Tuning a nanobody against the putative mRNA interferase YoeB

The target, YoeB from Bacteroidota: MDIIYYDEALADIEFWKKSGNKTIQKKIQQLIIAILKDPYEGIGKPEPLKHDLSSLWSRRINREHRIIYQILNDALHIHSLRGHYK

The starting nanobody (VHH): QVQLVESGGGLVQAGGSLRLSCAASGRTFDLYAMAWFRQAPGKEREFVAAVLDPGYTKYADSVKGRFTISRDNAKNTVFLQMNSLKPEDTAVYYCAAQKLWSGLSRPDKYDYWGQGTQVTVSS

The two are predicted to dock like this:
């Protein structure tokens, strides 16, 4: 399964790299690998988002930050890697 | 910055085995997807294998069951164990690294490249 990063997610990756926060960067790596193995169960409390027309999901990076993602056409689409969803 | 140096290439007879190593320099090696690509004379660079972690690997169909990619994050090293070698495996083998883990088989997705090591398989 390929991984597609949207523009917001690309900016968040650069933010985390510049931050030097290795703990968060490692957690993001673990979450992405877990999603690739099972998109809907596993670490980070996977939850569907209910406020949009797409089947978006959330997993927790920590108390403040989440990964927002969806599976489309057998690919992992990552929408964002920082902040809370609304 | 990441620097990659391949080693372990050489001449081997068909049916033989060879183990390639790639030494990486850099502070965040364990955060990178690592891959091997190869290029024969007059051909485009082709994907061989990639690894995110020990449980998540990808192989080209032409090498499945014969080649094994692995990594040792403590030593900043990636390996390619090549068994049952064939003359068509003859190529320069390149180690590559990418930060985004996207398009693992696509050379244009890789940010850092080694200089390559020659593998020659005689019939």
């Amino acid at each position: 399964m390929d991984i597609i990063y949207y523009d917001e997610a690309l900016a968040d990756i650069e933010f985390w790299k510049k931050s030097g926060n290795k703990t968060i960067q490692k957690k993001i790596q673990q979450l992405i690998i877990a999603i690739l193995k099972d998109p809907y169960e596993g670490i980070g409390k996977p939850e569907p988002l209910k406020h949009d027309l797409s089947s978006l999901w959330s997993r927790r990076i920590n108390r403040e930050h989440r990964i927002i993602y969806q599976i489309l056409n057998d690919a992992l689409h990552i929408h964002s890697l920082r902040g809370h969803y609304k | 910055q990441v620097q990659l140096v391949e080693s372990g290439g050489g001449l081997v007879q068909a049916g033989g085995s060879l183990r390639l190593s790639c030494a990486a320099s850099g502070r965040t090696f364990d955060l990178y997807a690592m891959a091997w690509f190869r290029q024969a004379p007059g051909k485009e660079r082709e994907f061989v294998a990639a690894v995110l972690d020990p449980g998540y690997t990808k192989y080209a169909d032409s090498v499945k069951g014969r080649f094994t990619i692995s990594r040792d994050n403590a030593k900043n090293t990636v390996f390619l164990q090549m068994n049952s070698l064939k003359p068509e495996d003859t190529a320069v083998y390149y180690c590559a690294a990418q930060k985004l883990w996207s398009g693992l088989s696509r050379p244009d997705k890789y940010d850092y490249w080694g200089q390559g090591t020659q593998v020659t398989v005689s019939s």

The site was mostly helical, taking in target Leu10, Ile13, Trp16, Lys17, Lys22, Gln25, Lys26, Ile28, Gln29, Ile32, Ile33, Leu36 and Lys37, with strand residues Ile3 and Tyr5 alongside. Nothing was measured, and every structure and outcome here is a computational prediction. Numbering is sequential along each chain and follows no antibody scheme. All replacements were in the nanobody, and the parent sequence means the best design at that point.

Step 1 combined K99Y, W101V and S102K in CDR3, and against the start it was computed as positive for binding. The starting nanobody could not be placed reliably, but this variant could. Its Tyr99 lay against target Ile13 and Lys17 and hydrogen-bonded to Gln25, a mixed patch that suits a ring tipped with a hydroxyl. Its Val101 met target Ile3 and Ile32 and made a backbone hydrogen bond to target Tyr5, on which binder Lys102 also rested. All three were carried forward, with the credit shared.

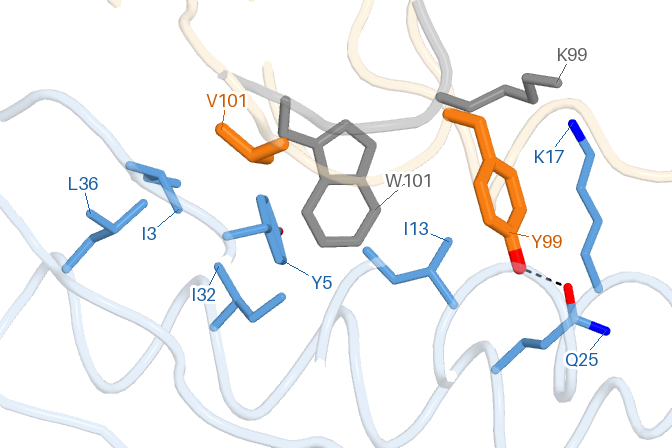
W101V and K99Y, with old side chains gray, new ones orange and target residues, including Ile3, Ile13, Gln25 and Ile32, blue. Dashes in these pictures mark polar contacts in a single prediction; some don't hold up in repeat predictions, and the text doesn't count them.

Step 2 tried D53M and P54V in CDR2, and predicted binding was much lower. Binder Asp53 had only grazed target Ile33 and Pro54 had no lasting contact, yet the variant had no dependable pose. Those contacts do not explain the drop, though the original pair may have shaped the loop.

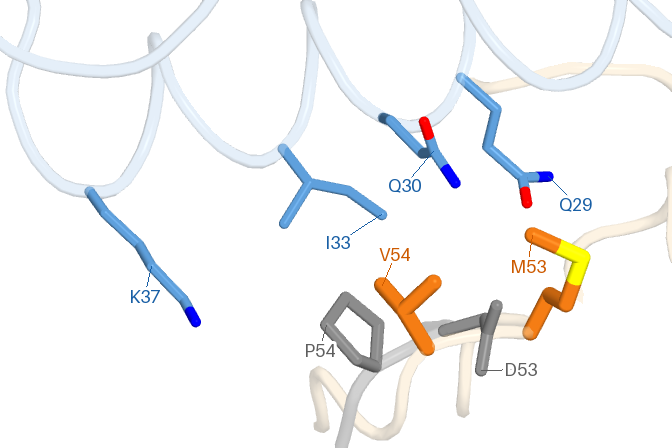
D53M and P54V with target Gln29, Gln30, Ile33 and Lys37.

Step 3, L31I with L100R, was predicted to underperform the parent sequence by a wide margin. Leu31 in CDR1 had leaned on target Gln25 and Lys26, with a backbone hydrogen bond to Gln29, while binder Leu100 sat among target Ile13, Ile28 and Gln29. No convincing placement survived. Putting a charge against two isoleucines is a plausible cause, although the altered branching at 31 may also have mattered.

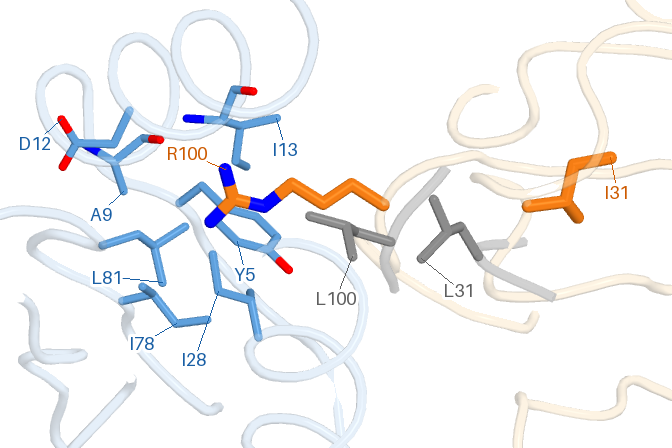
L100R and L31I laid onto the earlier design's pose, with target residues including Tyr5, Asp12, Ile13 and Ile28.

In step 4, D53S, Y56R and L100I sharply reduced predicted affinity. Binder Tyr56 had covered target Ile33 and Lys37, so arginine there would probably face a like charge. Isoleucine at 100 stayed hydrophobic but branched nearer the backbone. With the variant's position uncertain, the blame could not be assigned.

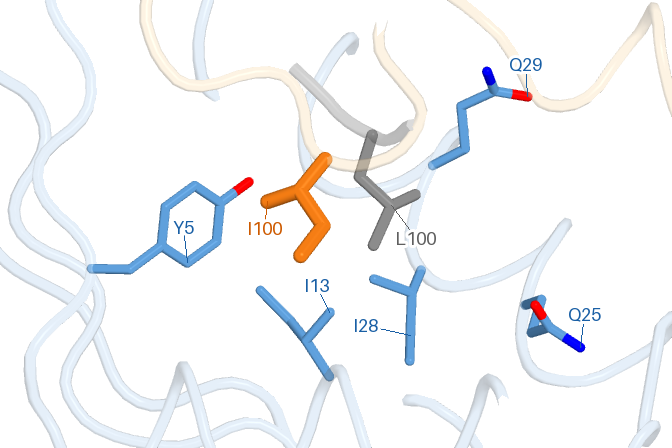
L100I laid onto the earlier design's pose, with target Tyr5, Ile13, Gln25, Ile28 and Gln29.

Step 5 brought L31G, P54D and Y56F, and the variant was predicted to perform far worse than the parent sequence. Glycine removed the side chain that had met target Gln25 and Lys26, and adding it while dropping a proline may have loosened two loops. Phenylalanine kept the ring at 56 without its hydroxyl. Again no reliable pose emerged, and the step 1 design stood.

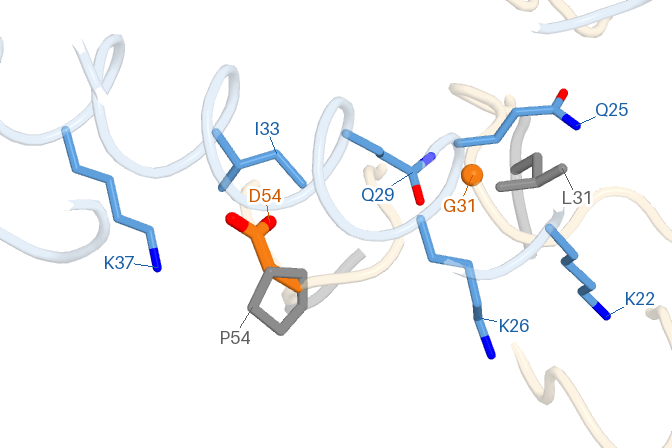
L31G and P54D laid onto the earlier design's pose, with target residues including Gln25, Lys26, Gln29 and Ile33.

Step 6 paired T28D with S105R and was computed as positive for binding. Neither old residue had held a steady contact. The new Asp28 in CDR1 lay against target Lys22 and formed a salt bridge with it, while binder Arg105 found no lasting partner. The charge pair seems the likelier contributor, but it was not tested alone. Both replacements were kept.

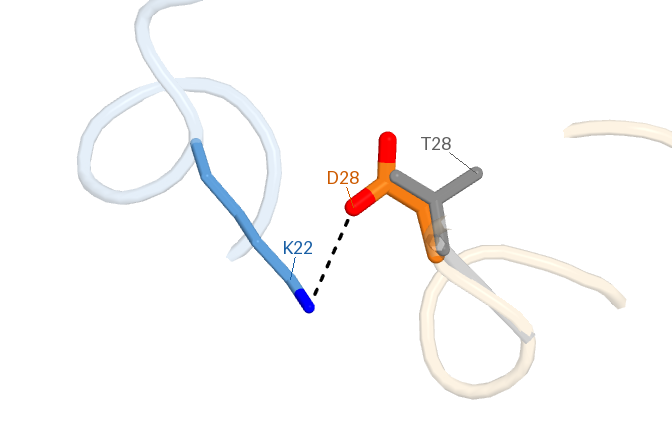
T28D with target Lys22.

For L52V, step 7, predicted binding was much higher. Leu52 in CDR2 had touched target Ile33, whereas valine met both Ile33 and Gln29. Binder Leu31 also gained contact with target Lys22 and a backbone hydrogen bond to Gln29, as binder Asp30 lost its own bond to that glutamine. The shorter side chain perhaps let the neighbouring loops seat better. This gain belonged to a single replacement, which joined the parent sequence.

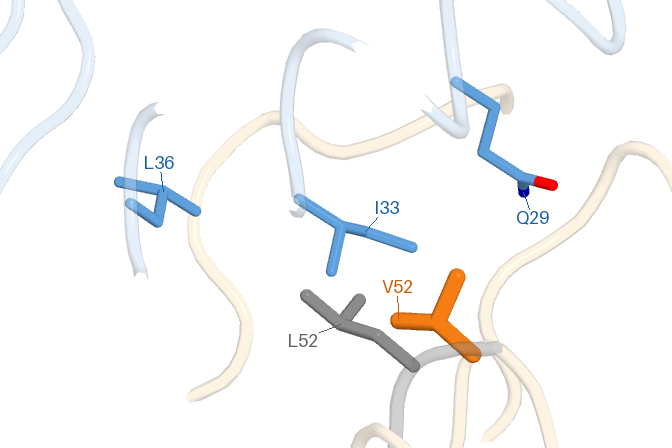
L52V with target Gln29, Ile33 and Leu36.

Step 8, Y99L with R106S, fell far behind the parent sequence in the prediction. Binder Leu99 still touched target Lys17 but lost Ile13 and the hydrogen bond to Gln25, which a leucine side chain cannot make. Binder Leu100 picked up target Ile13 instead. Since binder Arg106 had merely brushed target Asp2, I would suspect the missing tyrosine first.

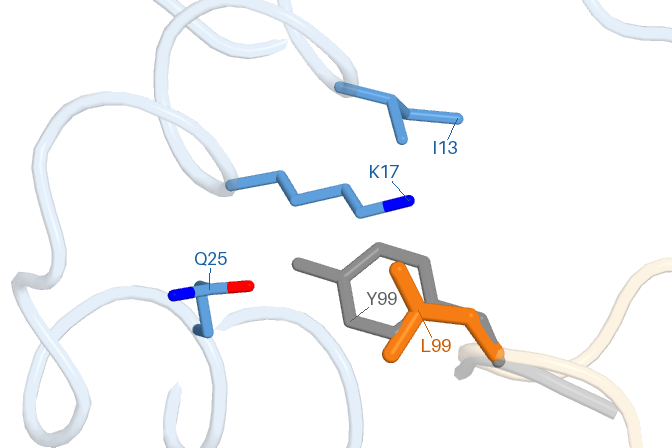
Y99L with target Ile13, Lys17 and Gln25.

In step 9, D53Y reduced predicted affinity. The ring found little to do, trading a faint contact with target Ile33 for one with Gln29. Elsewhere, binder Asp30 gained a salt bridge to target Lys26, but binder Leu31 and Tyr56 lost target Lys22 and Leu36, respectively. The added bulk may have unsettled the surrounding fit.

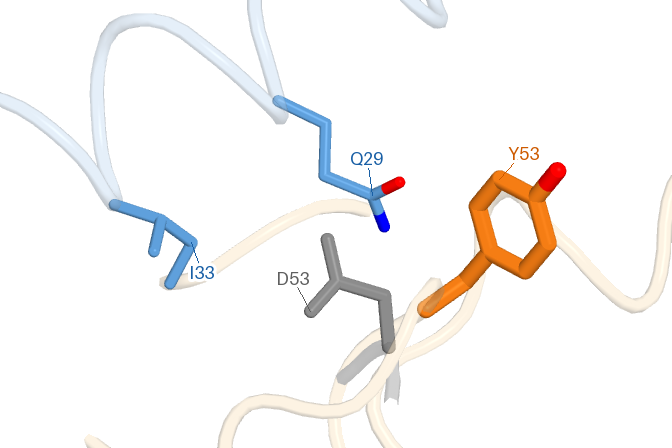
D53Y with target Gln29 and Ile33.

The step 10 variant, Y32H with V101Y, was predicted to perform far worse than the parent sequence. Binder Tyr101 kept valine's contacts and added target Leu36, while position 32 stayed marginal. However, binder Tyr56 lost that same leucine, and binder Leu31 lost its backbone bond to target Gln29. The larger ring may have won its extra contact by displacing a neighbour.

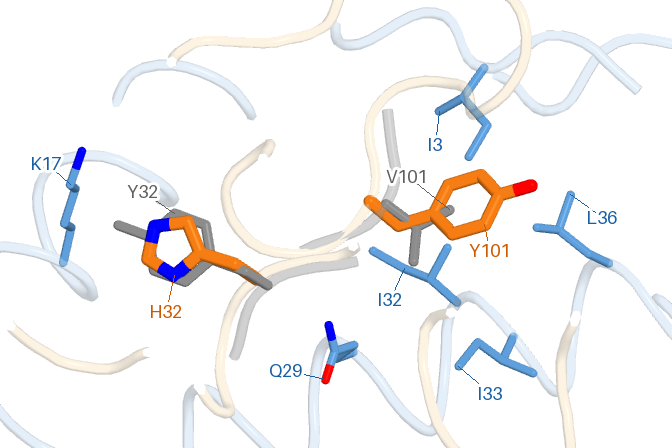
V101Y and Y32H with target residues including Ile3, Gln29, Ile32 and Leu36.

Step 11 made D28E and L31F and was computed as negative for binding. Despite keeping the charge, binder Glu28 lost the salt bridge to target Lys22 and only skimmed Gln25. Binder Phe31 touched the same residues as leucine, but its backbone bond to target Gln29 was gone, as was the bridge from binder Asp30 to target Lys22.

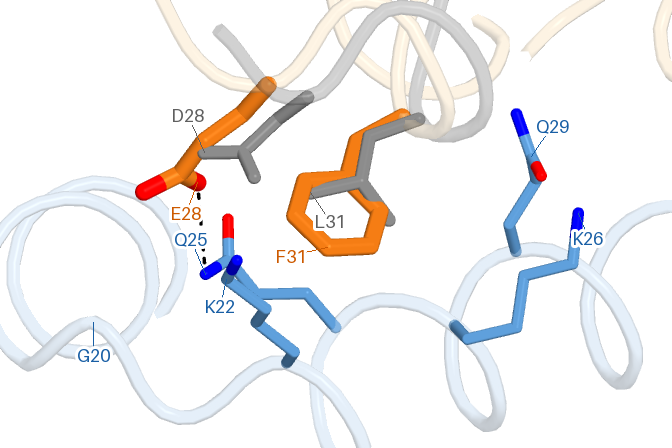
L31F and D28E with target residues including Lys22, Gln25, Lys26 and Gln29.

For L31Y and K102H, step 12, modelled binding was lower. Binder His102 stayed on target Tyr5, as lysine had. Binder Tyr31 behaved like the phenylalanine, keeping its packing but losing the backbone bond to target Gln29. Binder Asp30 took over that bond and again gave up its bridge to target Lys22.

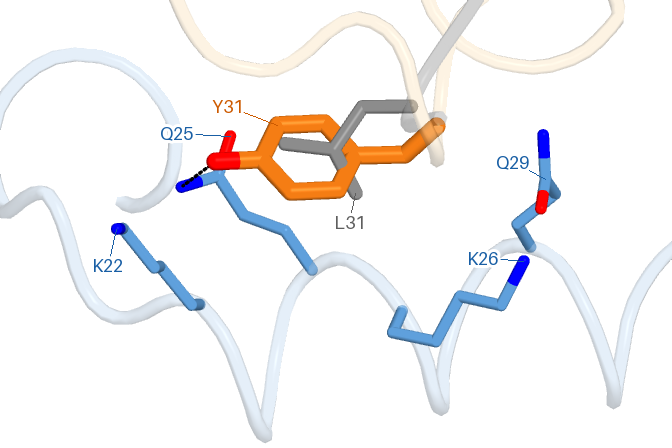
L31Y with target Lys22, Gln25, Lys26 and Gln29.

Step 13, L31F with R106N, was predicted to underperform the parent sequence. Position 106 lost only a glancing contact with target Asp2, while the same two polar links in CDR1 broke again. Seeing this with three different companion replacements suggests that a ring at 31 pushed the loop out of register, although none was tried alone.

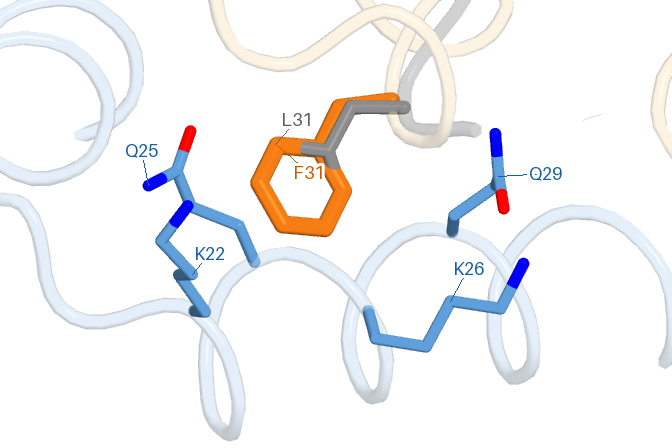
L31F with target Lys22, Gln25, Lys26 and Gln29.

In step 14, Y99R and K102S greatly reduced predicted affinity. Binder Arg99 still hydrogen-bonded to target Gln25 but no longer lay against Ile13 or the like-charged Lys17. Binder Ser102 stayed on target Tyr5, while binder Asp30 and Leu31 both let go of target Lys22. Together with step 8, this suggests that position 99 needed tyrosine's broad surface as well as its polar tip.

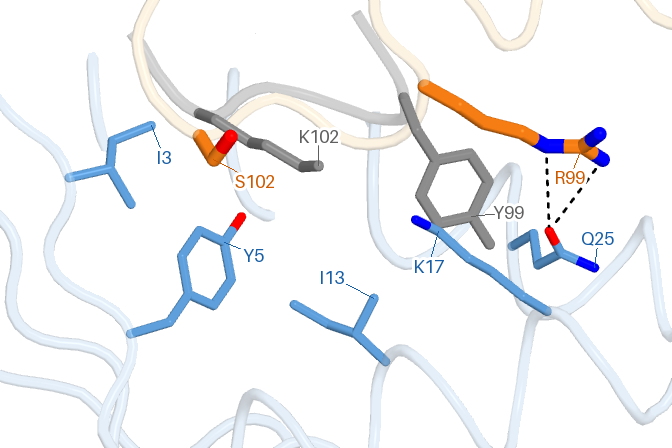
Y99R and K102S with target Ile3, Tyr5, Ile13, Lys17 and Gln25.

Step 15 put G55S and K102F into the step 7 design, and the variant was predicted to perform better. Binder Gly55 had hardly reached target Lys37, whereas serine hydrogen-bonded to it through both backbone and side chain. Binder Phe102 spanned target Tyr5 and Ile13, a largely nonpolar surface suited to a ring, and binder Leu100 gained a backbone bond to target Gln29. Either replacement could have helped, and both were kept.

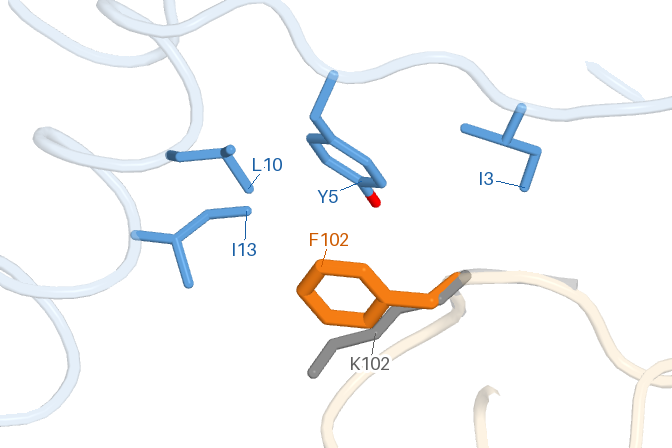
K102F with target Ile3, Tyr5, Leu10 and Ile13.

Step 16 introduced L31W and S55W and was computed as strongly negative for binding. The nanobody shifted on the target. Its Trp31 left target Lys22 and Lys26 to lie against Ile13, Lys17, Gln25 and Gln29, and its Trp55 lost the bonds to target Lys37 without finding a steady partner. The indoles were probably too bulky for the earlier arrangement, and neither was kept.

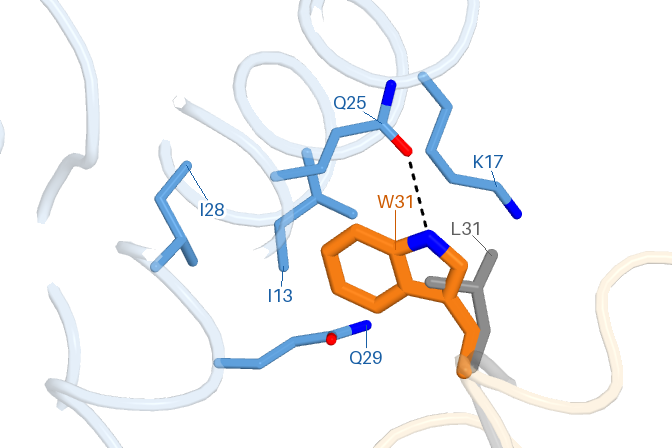
L31W with the old binder laid onto the new pose, alongside target Ile13, Lys17, Gln25, Ile28 and Gln29.

The best design came from step 15 and carried T28D, L52V, G55S, K99Y, W101V, S102F and S105R relative to the start. It was predicted to be far better than the starting nanobody, with a confidently modelled interface.

Its sequence: QVQLVESGGGLVQAGGSLRLSCAASGRDFDLYAMAWFRQAPGKEREFVAAVVDPSYTKYADSVKGRFTISRDNAKNTVFLQMNSLKPEDTAVYYCAAQYLVFGLRRPDKYDYWGQGTQVTVSS

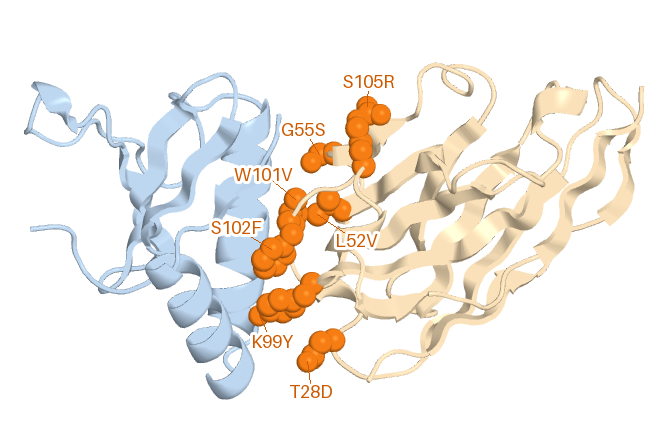
The whole final complex, with the target pale blue, the binder pale orange and side chains that differ from the start as orange spheres.

The predictions favored a CDR3 that covered the target's hydrophobic patch. That meant tyrosine at 99 for target Ile13, Lys17 and Gln25, leucine at 100 against Gln29, a compact valine at 101 for Ile3 and Ile32, and phenylalanine at 102 across Tyr5 and Ile13. In CDR1 they favored aspartates at 28 and 30 facing target Lys22, and leucine at 31 with its backbone bonded to target Gln29. CDR2 did best with a small hydrophobic valine at 52, serine at 55 for target Lys37, and tyrosine at 56 over target Ile33, Leu36 and Lys37.

The replacements to avoid, mostly judged from combinations, were rings at 31, 53, 55 or 101, arginine at 56, 99 or 100, and loss of binder Pro54 or Tyr99. Overall, the predictions favored snug nonpolar side chains that preserved the backbone hydrogen bonds, with short polar partners for the target's lysines at either end of the site.